Client: The target is a bacterial Sel1 repeat family protein.

Target sequence: MPFTLTAFQARAFDKGFLAYMFNDFDTALKIWKEKAKLGNATAQANIANLYENGNGVLKNNVLAFLWYSLAAENGSATAEKNRDVIESKMTKSELKQAKELTSLCLNSIYKNCGF

Starting nanobody: QVQLVESGGGSVQAGGSLRLSCAASGNASRVQVYGWFRQGPGKEREGVASINKGDGTTYYTDSVKGRFTISQDNAKNTIYLQMNSLKPEDTAMYFCAGPSGSDEDREIGPRFDYWGRGTQVTVSS

Predicted structure:
């Protein structure tokens, strides 16, 4: 069988990721926000990574936890692991806030997600 | 493991065109994204254009949009940069680059890890 990229592999390197690789984090975030509002787990995890590392946004473990949690709910096993790692770095107050924001985001169908 | 060789640089007058080539060898089938970068005299290296090998999706930095076109020939493992309407500020060493990639639909992965040695482009007024 010939080597071909699958549709899922090609999606991992979308225009948002290409912008990210050139440190154009504003463009990356703009593209991924639109996809994340539609429940795209990869975009949700990529937003979480931007907040975890402070790329194009102020570093924010509360929002990183929120977005990793949504990505995990939408099928990202990697986001589930990353969520657990970042949880170990959070205070109980931060974790409570993150879980509350996650519930608001889900209940609004991704409309109220701390943007 | 992957080797990248740029060619096609040279000297041209402002308004002219050049086509750069980046030939990939070694385990090049594993590289999923190619990028062109450039470094002008006394400046930091900056991104120019990139292409997703799989679906042809492209990205261009604002300074080259509408003038430069990145393309690929997968049968030859070669990436091209067509540079039109060249300006003196496009003068730089141009590098082809690619990340060590994953074949999986993944979140943010490795950055550019494979680099060529560069080809010089000089644009005179």
């Amino acid at each position: 069988m010939p080597f071909t990229l699958t549709a899922f592999q090609a999606r991992a390197f979308d225009k948002g990721f290409l912008a990210y690789m050139f440190n154009d984090f504003d463009t990356a975030l703009k593209i991924w926000k639109e996809k994340a509002k539609l429940g795209n787990a990869t975009a949700q995890a990529n937003i979480a990574n931007l907040y975890e590392n402070g790329n194009g946004v102020l570093k924010n473990n509360v929002l990183a936890f929120l977005w990793y949690s949504l990505a995990a709910e939408n099928g990202s096993a990697t986001a589930e692991k990353n969520r657990d790692v970042i949880e170990s770095k959070m205070t109980k107050s931060e974790l409570k806030q993150a879980k509350e924001l996650t519930s608001l985001c889900l209940n609004s169908i991704y409309k109220n997600c701390g943007f | 493991q992957v080797q990248l060789v740029e060619s096609g640089g040279g000297s041209v007058q402002a308004g002219g065109s050049l086509r750069l080539s980046c030939a990939a060898s070694g385990n090049a089938s594993r590289v999923q994204v190619y990028g062109w970068f450039r470094q002008g005299p006394g400046k930091e290296r900056e991104g120019v254009a990139s292409i997703n090998k799989g679906d042809g999706t492209t990205y261009y930095t604002d300074s080259v949009k509408g003038r430069f076109t990145i393309s690929q020939d997968n049968a030859k493992n070669t990436i091209y940069l067509q540079m039109n309407s060249l300006k003196p500020e496009d003068t730089a060493m141009y590098f082809c680059a690619g990340p060590s990639g994953s074949d999986e639909d993944r979140e943010i992965g490795p950055r550019f890890d494979y680099w060529g040695r560069g080809t010089q482009v000089t644009v005179s007024s």

Consultant: All structures and binding effects here are computed rather than measured, so they may be mistaken.

Client: Numbering sequentially along each chain, the first round is Tyr59Arg in the binder's CDR2. What happens?

Consultant: The modelled interface deteriorates. An aromatic ring becomes a flexible, positively charged side chain, but neither version docks reliably, so contacts cannot explain the result. The starting nanobody remains the working design.

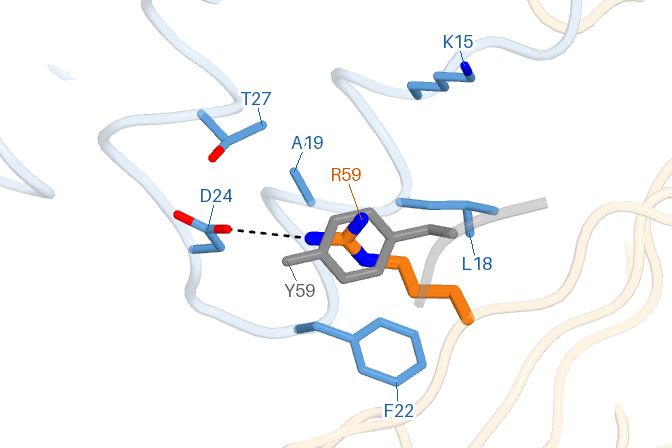
Tyr59Arg near target Leu18, Phe22 and Asp24, with the old side chain gray, the new one orange and target residues blue. In every panel, a dashed line is a polar contact in that particular model; the text follows the consensus of the predictions, so the two can differ.

Client: What about Asp105Asn in CDR3?

Consultant: The modelled interface is essentially unchanged. With this negative charge removed, the binder can be placed, but Asn105 only grazes target Thr78. Asp105 stays.

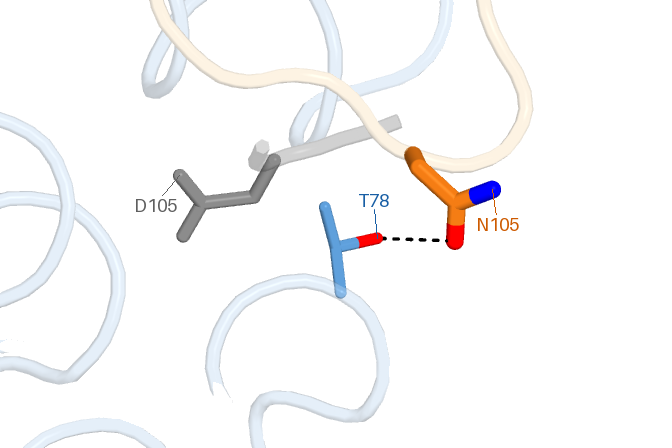
Asp105Asn beside target Thr78, with the old binder overlaid on the new pose.

Client: And Pro99Trp, Glu107Tyr and Ile108Tyr together in CDR3?

Consultant: The modelled interface improves, and all three enter the working design. There is now a credible pose, with Trp99 against target Phe13, Phe17 and Met21. Tyr107 brushes target Asn53, and Tyr108 has no consistent partner. A broad indole ring plausibly suits that hydrophobic patch, though this round cannot separate the substitutions.

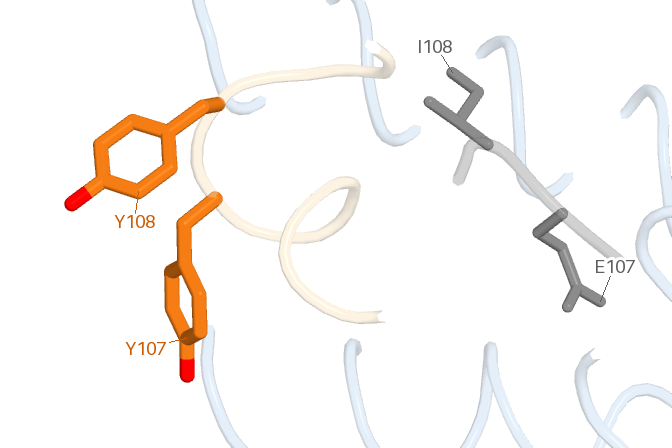
Glu107Tyr and Ile108Tyr, with the old binder overlaid on the new pose.

Client: How do Asn52Thr and Tyr59Asn in CDR2 fare with Trp99Arg and Asp105Tyr?

Consultant: The modelled interface deteriorates sharply, so none is kept. Previously, Asn52 touched target Phe13 and hydrogen-bonded to its backbone, Tyr59 lay against target Leu18, Ala19, Phe22 and Asp24, and Asp105 skimmed target Asn49. Now the binder has no dependable placement. Replacing two buried-looking aromatics with polar side chains may be the cause.

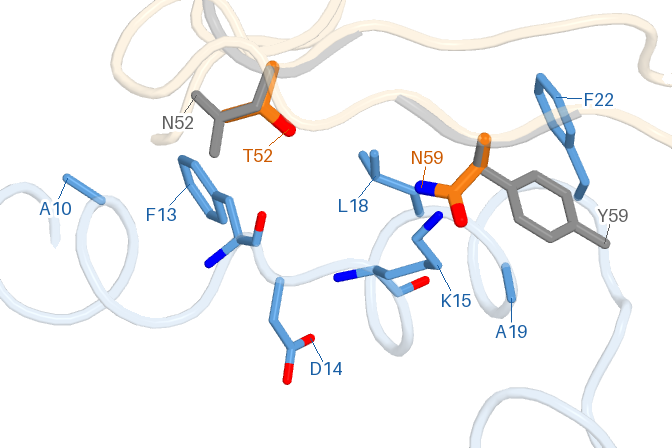
Tyr59Asn and Asn52Thr overlaid on the earlier pose, near target Phe13, Leu18 and Phe22.

Client: What does Arg106Val do in CDR3?

Consultant: It leaves the modelled interface about level and is not adopted. Arg106 forms a salt bridge with target Glu52 and a hydrogen bond to target Asn82. In a shifted pose, Val106 meets target Phe17, and its backbone hydrogen-bonds to target Asn49. The new contacts may offset the lost ones.

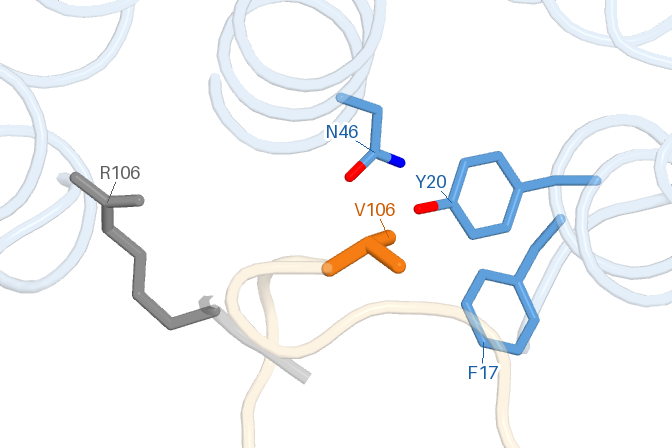
Arg106Val near target Phe17, Tyr20 and Asn46, with the old binder overlaid on the new pose.

Client: Next is Val33Thr in CDR1, with Arg106Lys and Gly109Tyr in CDR3.

Consultant: The modelled interface deteriorates greatly, and the set is dropped. Val33 had nestled against target Phe13, Leu18 and Met21, Arg106 paired with target Glu52, and Gly109 grazed target Tyr20. Threonine adds polarity at a greasy spot, lysine offers fewer hydrogen bonds and tyrosine could crowd the loop, but with the pose now uncertain, these remain guesses.

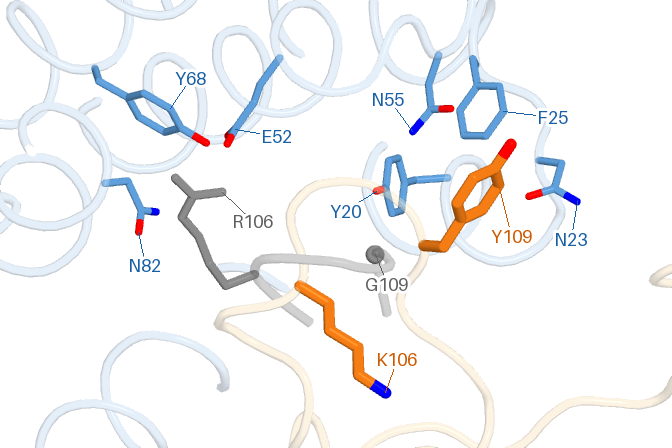
Arg106Lys and Gly109Tyr overlaid on the earlier pose, near target Tyr20, Glu52 and Asn82.

Client: What about Asn52His, Trp99Leu, Tyr107Phe and Pro110Phe?

Consultant: Together they make the modelled interface deteriorate, and the working design stands. No reliable pose remains. Leucine may cover the hydrophobic patch less fully than Trp99, or phenylalanine may not fit where CDR3's Pro110 met target Phe17, Tyr20 and Met21. The other two substitutions could also contribute.

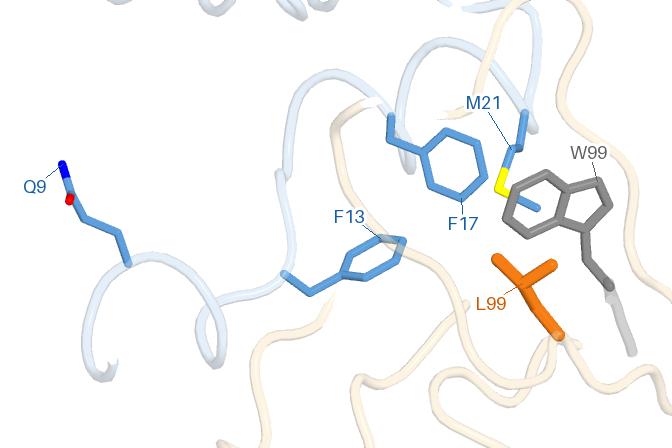
Trp99Leu near target Gln9, Phe13, Phe17 and Met21.

Client: And Tyr59Asn alone?

Consultant: The modelled interface deteriorates severely, so Tyr59 stays. Tyrosine covers target Leu18, Ala19 and Phe22 while hydrogen-bonding to target Asp24. Asparagine is probably too small to do both, and this substitution alone leaves the docking uncertain.

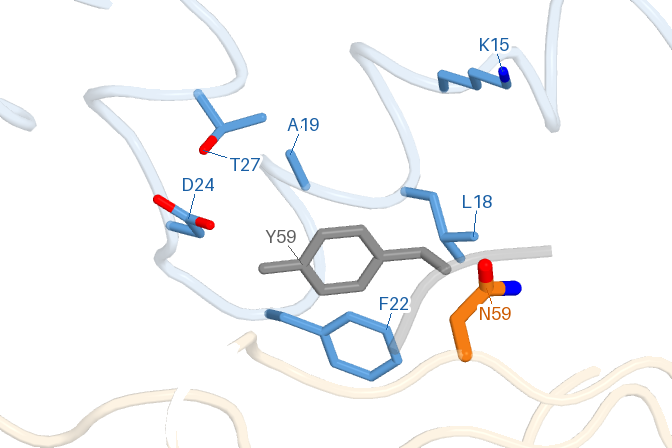
Tyr59Asn near target Leu18, Ala19, Phe22 and Asp24.

Client: How does Tyr59Lys compare with the working design?

Consultant: Again the modelled interface deteriorates sharply, with no trustworthy pose, and the substitution is discarded. Lysine could in principle pair with target Asp24, but charge apparently cannot replace the ring's packing.

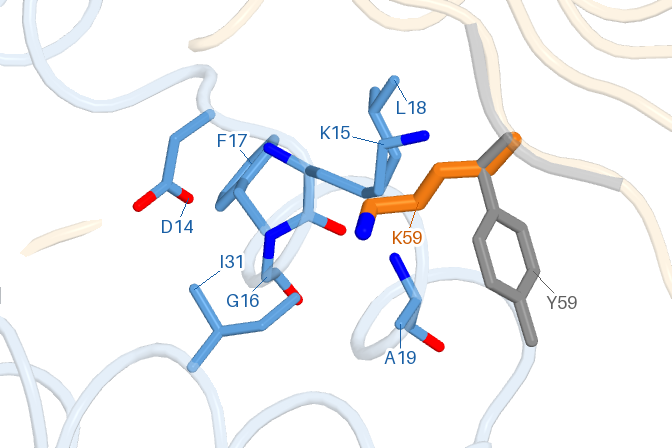
Tyr59Lys overlaid on the earlier pose, near target Lys15, Leu18 and Ala19.

Client: What happens with Pro110Arg?

Consultant: The modelled interface improves, and Arg110 is carried forward. Proline rested on target Phe17, Tyr20 and Met21. Arginine lies along target Tyr20 and Phe25 and hydrogen-bonds to target Asn23. Its long stem and polar tip seem to suit this mixed surface, even though binder Val33 loses contact with target Phe13.

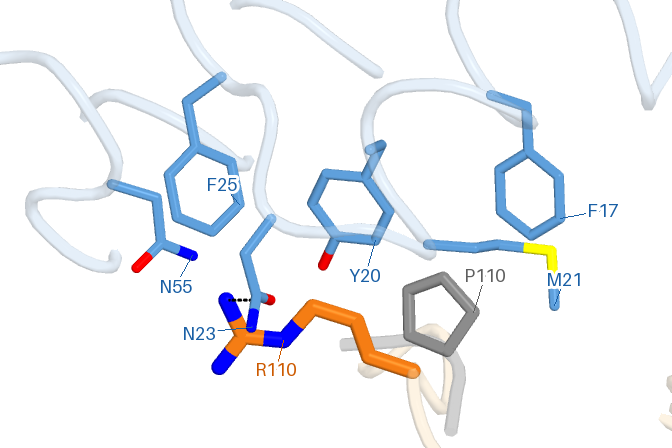
Pro110Arg near target Tyr20, Asn23 and Phe25.

Client: And Tyr108Phe?

Consultant: This improves the modelled interface and joins the working design. Tyr108 by now touches target Phe17, whereas phenylalanine reaches both that ring and target Phe13, perhaps settling more easily without the hydroxyl. Elsewhere, binder Thr57 gains target Leu18, while Arg106 stops packing against target Asn82.

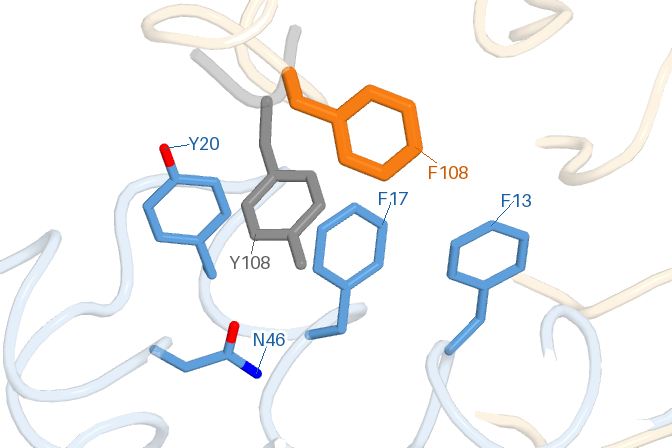
Tyr108Phe near target Phe13, Phe17 and Tyr20.

Client: What does Asn52Leu do?

Consultant: The modelled interface holds roughly steady, so Asn52 is retained. Hydrogen bonds to the backbone of target Ala10 and Phe13 give way to packing against target Phe13, Asp14 and Leu18. Binder Phe108 trades target Phe13 for Tyr20, and binder Thr57 loses target Leu18. It looks like an even exchange.

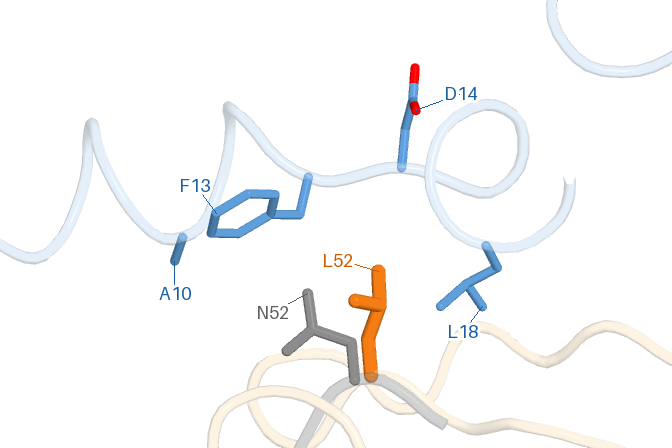
Asn52Leu near target Ala10, Phe13, Asp14 and Leu18.

Client: How about Arg106Met?

Consultant: The modelled interface deteriorates, and Arg106 stays. Methionine gives up the salt bridge to target Glu52 and settles on target Phe17. The pose moves, and binder Phe108 loses target Phe13 and Phe17. Since valine was tolerated earlier, the cost may lie in this wider rearrangement as well as the missing charge.

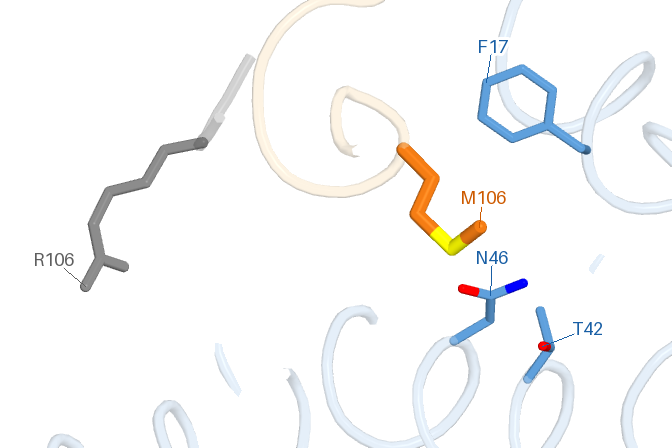
Arg106Met near target Phe17, Thr42 and Asn46, with the old binder overlaid on the new pose.

Client: This round combines Gln32Lys in CDR1 with Asn52Leu, Phe108Tyr and Gly109Asn.

Consultant: The modelled interface improves, and all four are kept. Leu52 replaces hydrogen bonds to the target backbone with packing against target Phe13 and Leu18. Lys32, like glutamine, only brushes target Phe13. Tyr108 leaves the target's two phenylalanines and skims its Tyr20, while Asn109 loses glycine's faint contacts. Binder Arg110 gains target Met21, and binder Thr57 loses target Leu18. These contacts do not clearly explain the gain.

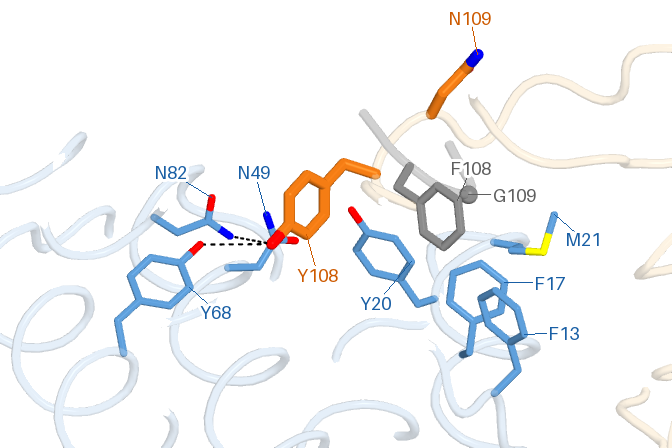
Phe108Tyr and Gly109Asn near target Phe13, Phe17, Tyr20 and Met21.

Client: What about Gly101Pro in CDR3?

Consultant: With proline the modelled interface improves, making this the working design. Neither residue holds a lasting contact with the target, so the effect is probably indirect, with proline restricting the loop's shape. The backbone of binder Tyr108 gains a hydrogen bond to target Tyr20, and binder Val33 moves from target Met21 to Phe17.

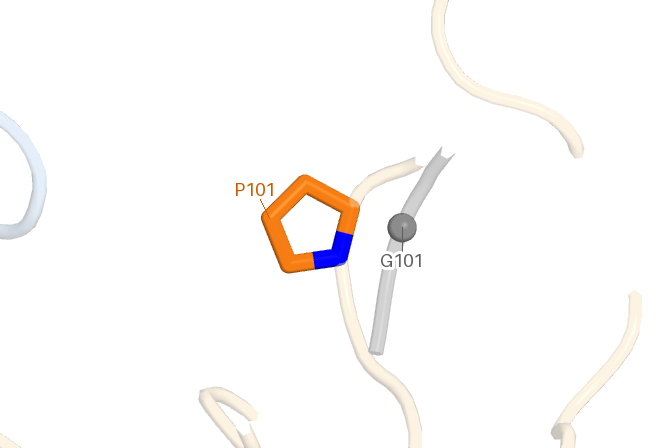
Gly101Pro, with no target residue close enough to draw.

Client: And Ser50Pro in CDR2, with Arg106Lys and Tyr108Leu?

Consultant: The modelled interface deteriorates, so all three are set aside. Pro50 keeps serine's contact with target Phe22 and adds target Leu18. However, Lys106 holds none of arginine's contacts with target Glu52, Asn82 and Val85, and Leu108 leaves target Phe13 and Phe17 to pack against the target's Tyr20, Asn46 and Asn49. The losses plausibly outweigh the gains.

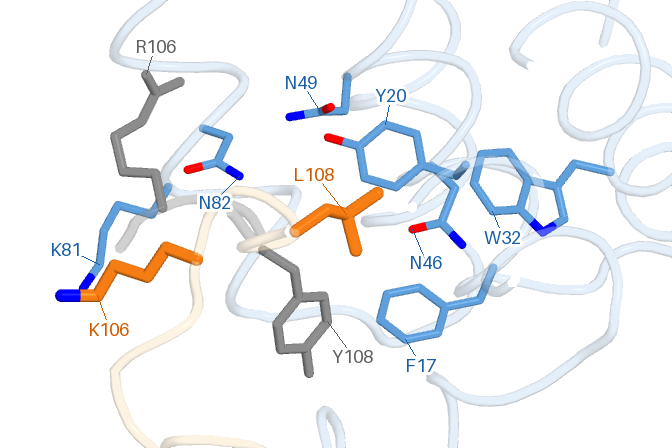
Tyr108Leu and Arg106Lys near target Phe17, Tyr20, Asn49 and Asn82.

Client: How do Trp99Val, Arg106Tyr, Tyr108Val and Arg110Trp fare?

Consultant: The modelled interface deteriorates steeply, and none is adopted. In an altered pose, Val99 retains only target Met21, Tyr106 lacks the salt bridge, and Val108 leaves the aromatic patch for target Asn49. Trp110 takes over target Phe13 and Phe17 but loses arginine's hydrogen bonds to target Tyr20 and Asn23. Covering that patch from another position apparently cannot compensate.

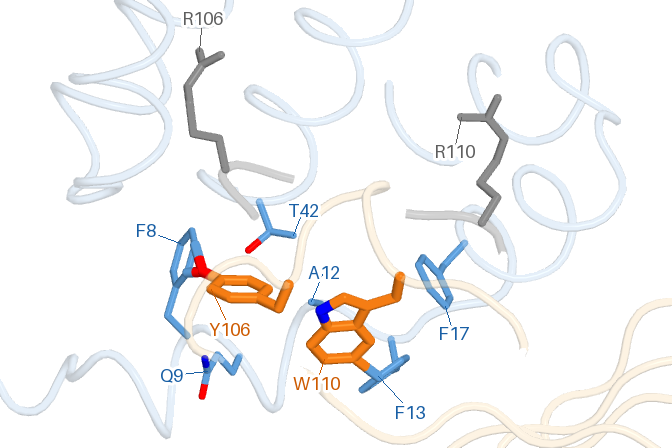
Arg106Tyr and Arg110Trp near target Phe8, Phe13 and Phe17, with the old binder overlaid on the new pose.

Client: What does Tyr59Lys do in the current working design?

Consultant: The modelled interface deteriorates greatly, and Tyr59 remains. Without its packing around target Leu18 and Phe22 and its hydrogen bond to target Asp24, no convincing pose emerges. The gains elsewhere do not seem to make this tyrosine dispensable.

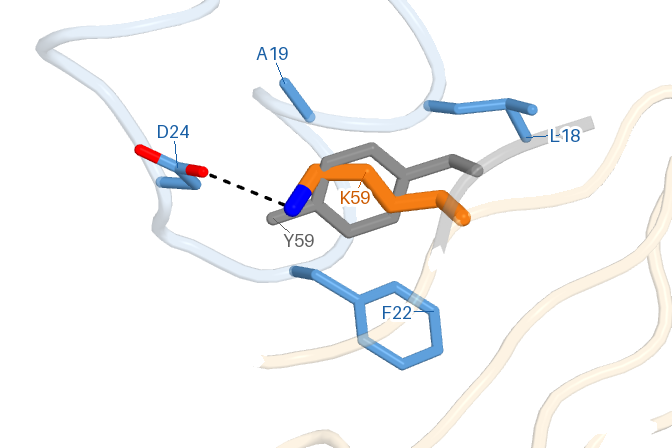
Tyr59Lys near target Leu18, Ala19, Phe22 and Asp24.

Client: Which design is best overall?

Consultant: The one carrying Gln32Lys, Asn52Leu, Pro99Trp, Gly101Pro, Glu107Tyr, Ile108Tyr, Gly109Asn and Pro110Arg. Its modelled interface is confidently placed and greatly improved over the start.

Final sequence: QVQLVESGGGSVQAGGSLRLSCAASGNASRVKVYGWFRQGPGKEREGVASILKGDGTTYYTDSVKGRFTISQDNAKNTIYLQMNSLKPEDTAMYFCAGWSPSDEDRYYNRRFDYWGRGTQVTVSS

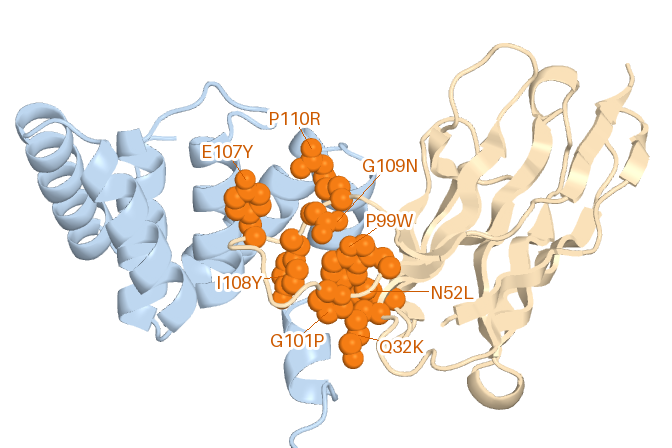
The final complex, with the target pale blue, the binder pale orange and side chains that differ from the start as orange spheres.

Client: So what does this target want from a binder?

Consultant: The predictions favor broad coverage of its hydrophobic face. Binder Trp99 and Tyr108 put aromatic rings on target Phe13 and Phe17, while the aliphatic binder residues Val33 and Leu52 meet target Leu18. Binder Phe37, Ser50, Thr61 and Phe112 surround target Phe22. The best-supported preference is binder Tyr59, which combines ring packing with a hydrogen bond to target Asp24.

Around that face, they favor long side chains that both pack and make polar bonds: binder Arg110 at target Tyr20, Asn23 and Phe25, binder Tyr107 at target Asn49 and Asn53, and binder Arg106 at target Glu52 and Asn82. Proline at binder position 101 appears to help through loop shape.

They argue against arginine, lysine or asparagine at binder position 59 and methionine at 106. Replacing Trp99 or putting lysine at 106 also looks unfavorable, although those substitutions appear only in combination with others.